The target is a protein annotated as a UbiD family decarboxylase, possibly a single domain of it. Its site is a broad surface where a strand runs into a proline-rich loop, flanked by helices bearing aromatic and charged side chains.

Target sequence: MNIEELASYIYEFLKNKEIEVILVGGACVSVYSKNAYISGDLDLITYHEGKKIKQLLSEIGFEYTKSRYFIHKNTEFIVEFVNPPISVGNEPVHNFATIKTSIGEIKLLTPTDTVKDRLSAYYHWNDDQSLEQALLVIKEVPVDIKNIEEWSGREGFSEKYQIFYKKYLKGIN

The binder is a 66-residue miniprotein with a long N-terminal loop, two helices and a short tail.

Starting sequence: MRAHFDFDDEDADFKEPEDLKKLTKREREFYKIEQAGEGDKITEEEIRENVRKIMELYKKYGLRPY

Structure prediction before any mutation:
Amino acid sequence: MNIEELASYIYEFLKNKEIEVILVGGACVSVYSKNAYISGDLDLITYHEGKKIKQLLSEIGFEYTKSRYFIHKNTEFIVEFVNPPISVGNEPVHNFATIKTSIGEIKLLTPTDTVKDRLSAYYHWNDDQSLEQALLVIKEVPVDIKNIEEWSGREGFSEKYQIFYKKYLKGIN
Amino acid sequence: MRAHFDFDDEDADFKEPEDLKKLTKREREFYKIEQAGEGDKITEEEIRENVRKIMELYKKYGLRPY
Repeated sequence: MNIEELASYIYEFLKNKEIEVILVGGACVSVYSKNAYISGDLDLITYHEGKKIKQLLSEIGFEYTKSRYFIHKNTEFIVEFVNPPISVGNEPVHNFATIKTSIGEIKLLTPTDTVKDRLSAYYHWNDDQSLEQALLVIKEVPVDIKNIEEWSGREGFSEKYQIFYKKYLKGIN
Repeated sequence: MRAHFDFDDEDADFKEPEDLKKLTKREREFYKIEQAGEGDKITEEEIRENVRKIMELYKKYGLRPY
């Protein structure tokens, strides 16, 4: 089971229990890059009560660890839940994508916001690996480059945006 | 290190004062911002301020959102 199959398995299970989750973080890169980057974890956001989720996930074989993530004997991926608000850098995210998988669907960051999320780590924490992950997304999926540019300016990182933009142009040639 | 749900924390559904004693200082700072947003009762301006406060906490503690 790859990361998008696992994500849709959990999404469909929790949705049938009236719990909405949204995939964020590096797993979004794995999805949009067609596994050119493979995240070791699934980061999910929900506004629902934590006790109910722990009980429900145990029904399908997930075990909650002392390190505050879930494991399952049938996958090497770990599952983590992150508290809202959902954001890219200093700005909230209100709009999401839904994609179809072989198992069902998943709700996740848009491709544009996935790139912004990775660029936020590059901008604010000098994470060069996150820059590389953003570039893997743009090779596979169109993004709103003007939106990314304007957001980068608001974040205060127009110079680092230019570094990304030069590599972006090479990546889409 | 990311700020995550603590699913073993009974205080996730609790009254504030006593349960806050069990959290570290860092956990309390995140918890207060997260709890101040009460679903559909907050404005867009309040959401944006909470996002900025959360970003400040990530930088303060050397954490990352995802």

All structures here are computed, and every verdict on binding is a prediction drawn from a modelled interface, not a measurement. Each mutant is made from the best design so far, the incumbent, and compared with it.

The first mutant is Glu27Phe + Ile47Arg. Glu27, in the binder's first helix, forms a salt bridge with target Arg68, while Ile47, in the second, rests against target Pro92 and His94. With these replacements the complex is predicted to form more readily, and the mutant becomes the incumbent. Phe27 lies against target Pro85, whereas Arg47 only grazes the old partners. An aromatic ring on proline is a plausible source of the gain, though neither replacement is tested alone.

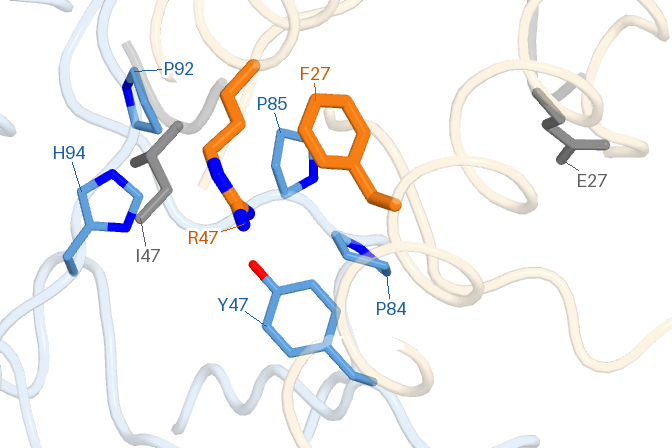
Glu27Phe + Ile47Arg near target Tyr47, Pro84, Pro85, Pro92 and His94, with the old binder laid onto the new pose, old side chains gray, new ones orange and target residues blue. Only one of the repeated predictions is pictured each time, with dashes for its possible hydrogen bonds; the text follows the consensus of the predictions, so the two can differ.

Glu16Met + Phe27Glu alters a binder loop residue that hydrogen-bonds to target Asn83, together with the ring on target Pro85. Against the incumbent, predicted binding is far weaker. Neither new side chain keeps a steady contact. This fits a useful role for Phe27, although the lost hydrogen bond may also matter.

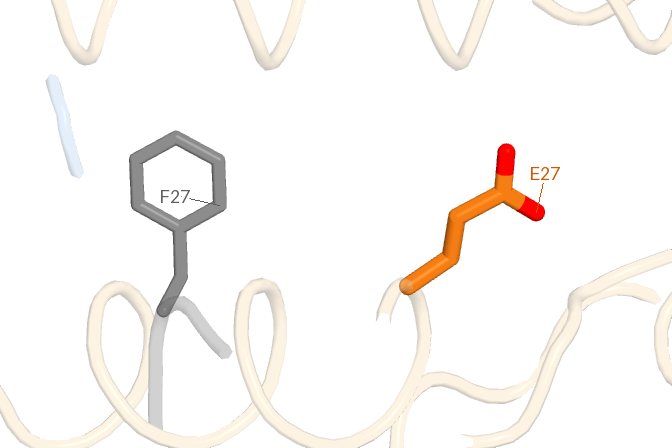
Phe27Glu, with the old binder laid onto the new pose and no target residue near enough to draw.

Thr24Ile changes a first-helix residue that touches target Asn83 and Pro84. It leaves the design a stronger predicted binder and is carried forward. Ile24 keeps the Pro84 contact, and binder Phe27 now also reaches target Ile86. A wholly nonpolar side chain probably suits the proline ring better than one bearing a hydroxyl.

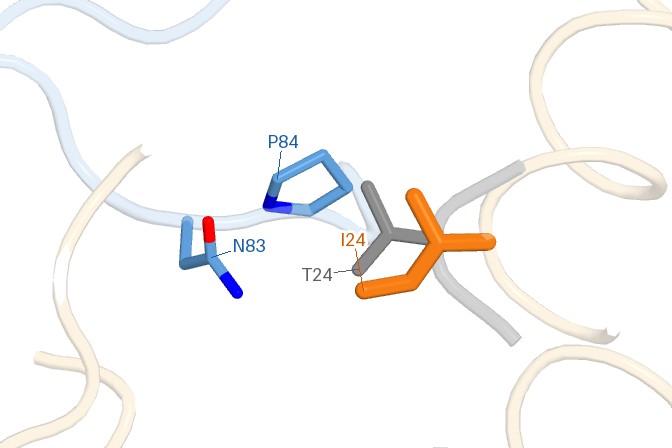
Thr24Ile beside target Asn83 and Pro84.

His4Phe + Phe5Leu falls in the binder's long loop, where His4 touches target Arg68 and Phe5 spreads over target Thr46, Glu49, Gly50, Phe81 and Pro84. The complex is expected to form more readily, and both replacements join the incumbent. Phe4 lies against target Arg68 and Glu80, and Leu5 against Gly50 and Phe81. Backbone hydrogen bonds now join binder Leu5 to target Phe81 and binder Ala3 to target Asn83, while binder Arg2 gains salt bridges to target Asp43 and Glu80. Together the replacements seem to let the loop pair with the target's strand.

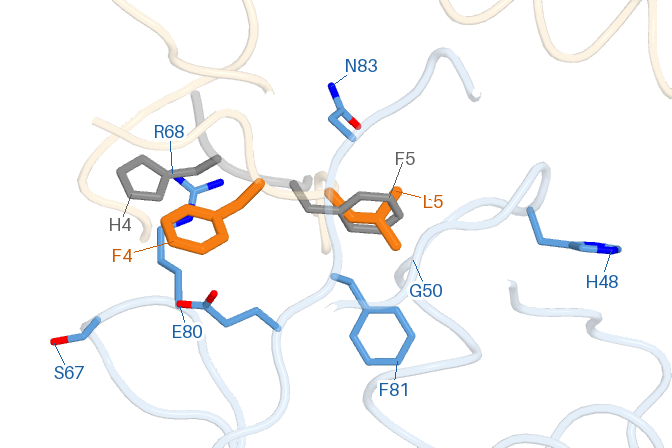
His4Phe + Phe5Leu among target Gly50, Arg68, Glu80, Phe81 and Asn83.

Ala3Leu enlarges the residue whose backbone pairs with target Asn83. Relative to the incumbent, modelled binding is weaker. Leu3 keeps that bond and adds packing on Asn83, while binder Tyr58 shifts its packing from target Pro84 to Pro85. The local contacts do not explain the loss.

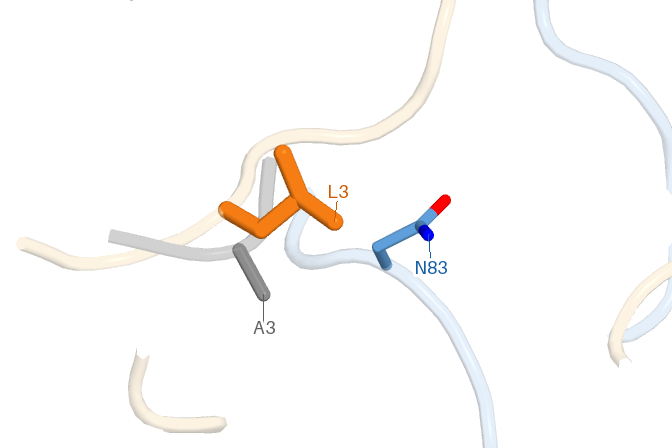
Ala3Leu beside target Asn83.

Ile24Ser + Met55Tyr replaces helical residues that cover target Pro84 and Pro85, respectively. The pair leaves a far weaker predicted binder. Ser24 scarcely reaches the target, Tyr55 lies instead against target Gly89, Asn90 and His124, and binder Phe27 loses target Tyr47 and Ile86. Thinner nonpolar cover on the prolines is a likely cause, but the blame cannot be divided.

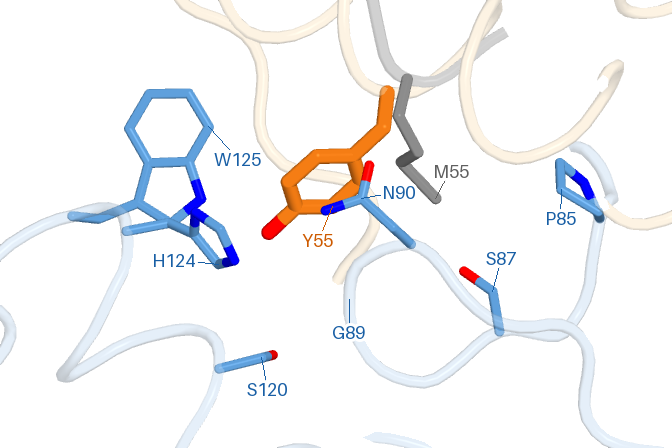
Met55Tyr with target Pro85, Gly89, Asn90, His124 and Trp125.

Leu5Ile swaps isomers at the loop position touching target Gly50 and Phe81. If the binder takes this replacement, its complex is predicted to form less readily. Ile5 retains the backbone bond and packing with Phe81 but loses Gly50, and binder Tyr58 loses its hydrogen bond to target Asn83. Branching next to the backbone may fit this spot less well than leucine's more distant fork.

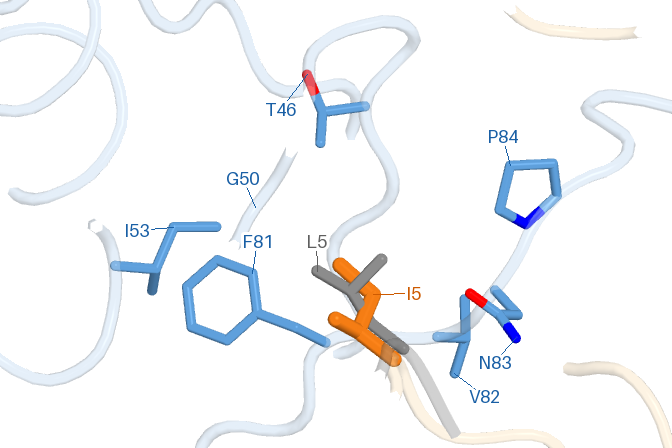
Leu5Ile near target Thr46, Gly50, Ile53 and Phe81.

Phe4Leu exchanges the ring lying against target Arg68 and Glu80 for an aliphatic group. Compared with the incumbent, computed binding is about equivalent, and Phe4 stays. Leu4 still rests on Arg68, though not on Glu80, which suggests that nonpolar bulk along the arginine is enough without aromaticity.

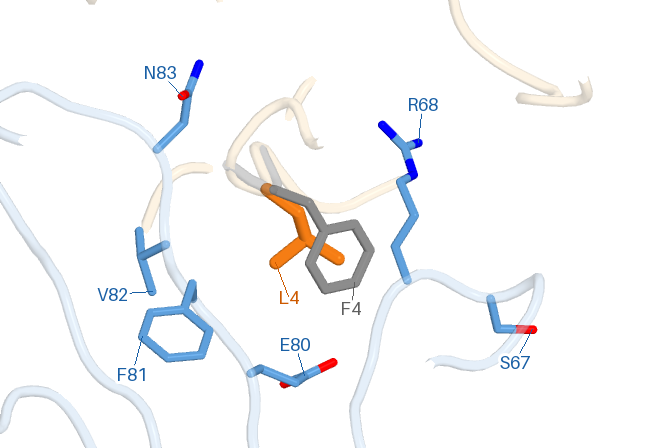
Phe4Leu with target Arg68, Glu80 and Phe81.

Ala3Trp + Met55Ile changes the backbone partner of target Asn83 and the second-helix methionine on target Pro85. It makes the design a weaker binder in the model. Trp3 keeps the backbone bond and leans on Asn83, and Ile55 touches target Pro85 and Asn90. However, binder Glu16 and Tyr58 lose their hydrogen bonds to Asn83. As with Ala3Leu, bulk at position 3 may unsettle other contacts, though Ile55 could contribute.

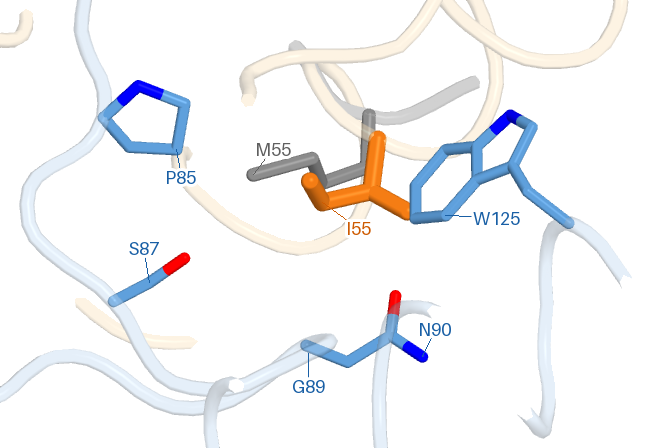
Met55Ile near target Pro85, Ser87, Gly89 and Asn90.

Phe4Gly + Tyr58Met replaces the ring on target Arg68 and Glu80, along with a second-helix tyrosine that covers target Pro84 and hydrogen-bonds to its backbone and to Asn83. The complex is expected to form far less readily. Gly4 makes only glancing contact, Met58 has no lasting partner, and binder Ala3 loses its backbone pairing. A more flexible loop and the missing tyrosine could each be responsible.

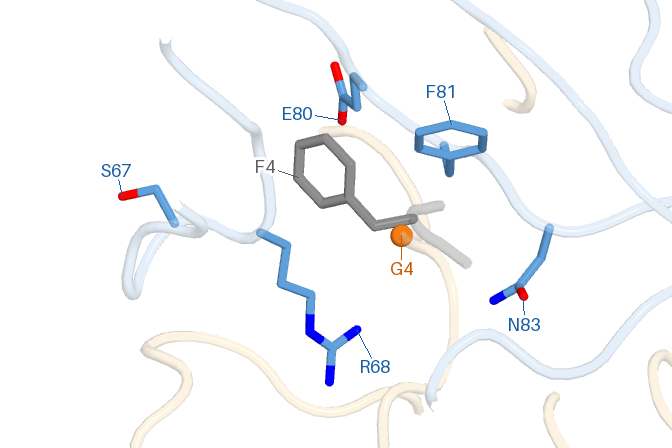
Phe4Gly with target Arg68, Glu80 and Phe81.

Arg64Trp + Tyr66Leu alters the binder's tail. Arg64 lies on target Trp125 and forms a salt bridge with Asp127, while Tyr66 sits among target Gly89, Ser120, Ala121, His124 and Trp125. Against the incumbent, predicted binding is weaker. Trp64 keeps only Trp125, and Leu66 moves to target Val24, Asp43 and Val82. The new packing apparently fails to repay the loss of the charge pair and the tyrosine's contacts.

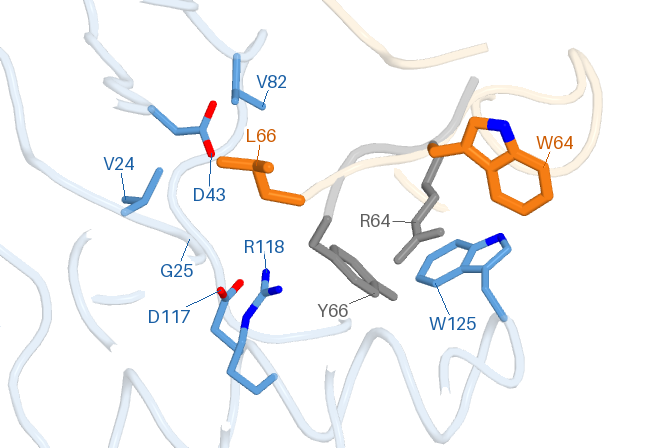
Arg64Trp + Tyr66Leu with target Val24, Asp43, Val82 and Trp125.

Arg28Lys changes a first-helix residue that hydrogen-bonds to the backbone of target Tyr47 and His48 and lies against Tyr47 and Glu49. It leaves a far weaker predicted binder. Lys28 touches target Tyr47 and Pro84 without those hydrogen bonds, and binder Tyr58 lets go of target Asn83. Since the charge is unchanged, the likely requirement is arginine's flat guanidinium group, which can donate to neighbouring carbonyls at once.

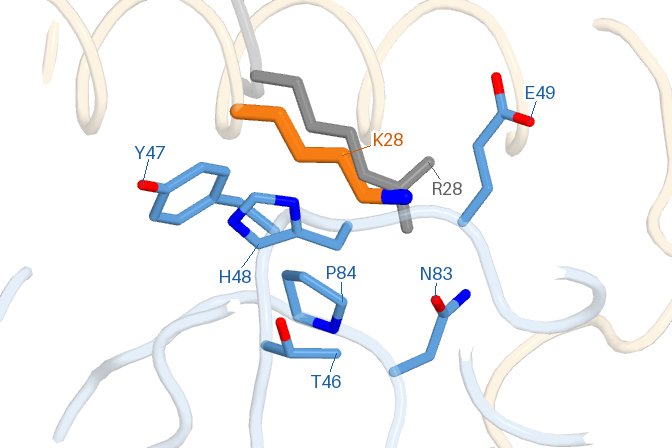
Arg28Lys beside target Tyr47, His48, Glu49 and Pro84.

Ile24Gln puts an amide where the binder's isoleucine meets target Pro84. With this replacement the modelled complex forms far less readily. Gln24 touches target Asn83 and Pro84 and hydrogen-bonds to both, but binder Tyr58 loses its own bond to Asn83, and binder Met55 leaves target Pro85. Glutamine may compete with the tyrosine, and its new bonds may not cover the cost of shedding water.

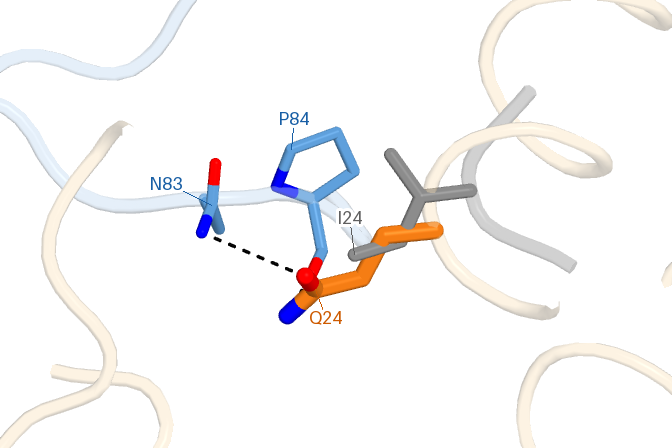
Ile24Gln beside target Asn83 and Pro84.

Met1Ser + Val51Asp changes the binder's first residue, which brushes target Arg68, and a second-helix valine set among target Pro85, Asn90, Glu91 and Pro92. Relative to the incumbent, computed binding is far weaker. Ser1 makes no stable contact, and Asp51 keeps only the prolines. A carboxylate against nonpolar rings and near Glu91 is the likelier cause, although it is not tested separately.

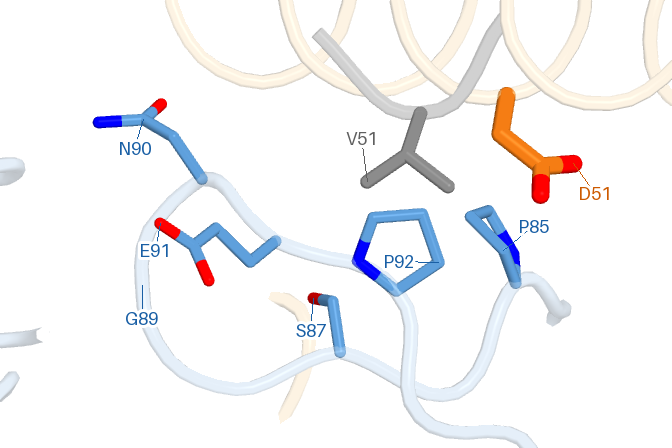
Val51Asp among target Pro85, Asn90, Glu91 and Pro92.

Phe7His + Tyr66Lys involves both ends of the binder. Phe7 nestles among target Gly50, Ile53, Lys54, Tyr64, Phe70 and Phe81, and Tyr66 occupies the patch around target His124 and Trp125. The pair makes the design a far weaker binder by prediction. His7 finds no steady contact, while Lys66 forms salt bridges with target Asp41, Asp43 and Glu80. Binder Arg2 loses its bridge to Asp43, and binder Ala3 its backbone pairing. The new charge pairs seem unable to offset the vacated aromatic sites.

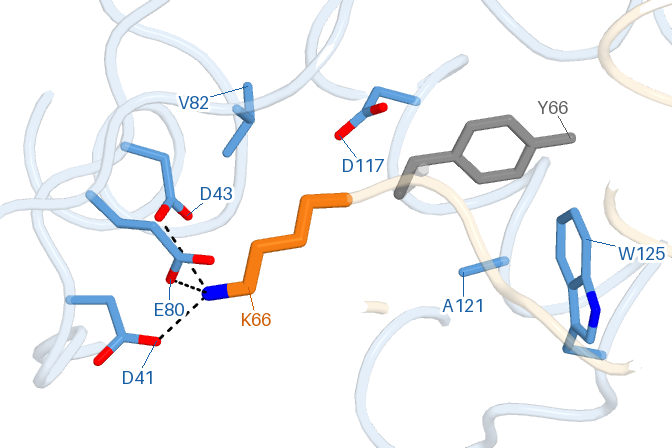
Tyr66Lys with target Asp41, Asp43, Glu80, Val82 and Trp125.

Phe27Leu + Arg28Gln replaces first-helix neighbours, the ring spanning target Tyr47, Pro84, Pro85 and Ile86 and the arginine bonded to the target backbone. The complex is predicted to form less readily. Leu27 keeps all but Ile86, and Gln28 merely rests on Tyr47. Losing the arginine's hydrogen bonds probably matters again, perhaps softened by a new bond from binder Tyr31 to target His48.

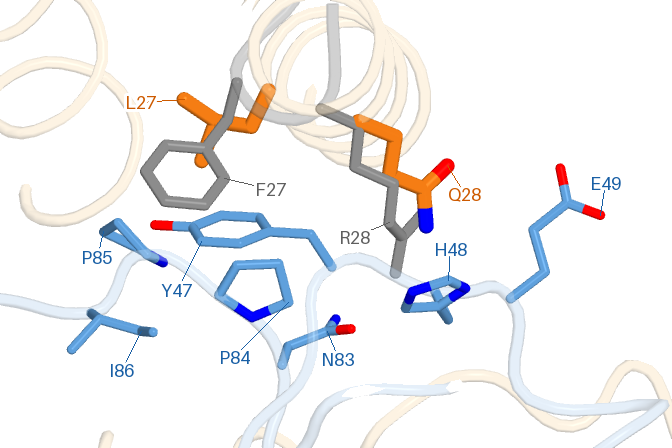
Phe27Leu + Arg28Gln with target Tyr47, His48, Pro84, Pro85 and Ile86.

Leu5Val + Tyr58Glu changes the leucine on target Gly50 and Phe81 and the tyrosine bonded to target Asn83 and Pro84. Against the incumbent, expected binding is far weaker. Val5 keeps its pairing with Phe81 and touches target Val82 but, like isoleucine, misses Gly50. Glu58 has no settled contact. Both effects echo earlier mutants, and either may contribute.

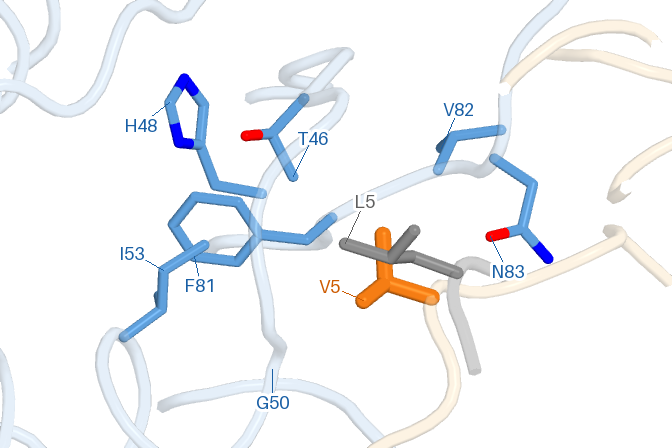
Leu5Val near target Gly50, Phe81 and Val82.

The best design is therefore His4Phe + Phe5Leu + Thr24Ile + Glu27Phe + Ile47Arg. It is predicted to bind far better than the starting design, and its interface is modelled with confidence.

Final sequence: MRAFLDFDDEDADFKEPEDLKKLIKRFREFYKIEQAGEGDKITEEERRENVRKIMELYKKYGLRPY

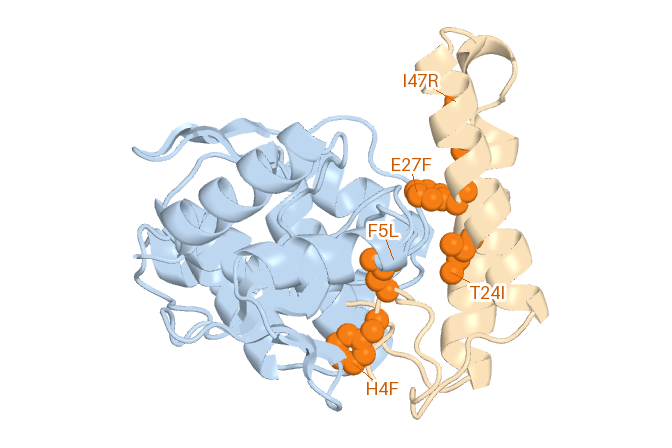
The whole final complex, with the target pale blue, the binder pale orange and side chains that differ from the start as orange spheres.

The predictions favor a binder that covers the target's proline-rich loop with nonpolar side chains: Ile24 on target Pro84, Phe27 across Pro84 to Ile86, and the binder's Val51 and Met55 on Pro85. They also favor an N-terminal loop paired with the backbone of target Phe81 and Asn83. That binder loop does best with a small residue at position 3, phenylalanine or leucine at 4, leucine at 5, and Phe7 in the pocket lined by target Ile53, Tyr64, Phe70 and Phe81.

The favored polar contacts are specific. The clearest is binder Arg28 on the backbone of target Tyr47 and His48, where lysine is no substitute. Evidence from paired replacements also supports keeping binder Tyr58 at target Asn83 and Pro84, and binder Arg64 and Tyr66 around target Trp125.

On the binder, the predictions disfavor polar residues at position 24, bulk at 3 and branching next to the backbone at 5, and less certainly acids at 27, 51 or 58. Added hydrogen bonds or salt bridges bring no predicted benefit in the mutants where they come at the expense of this nonpolar packing.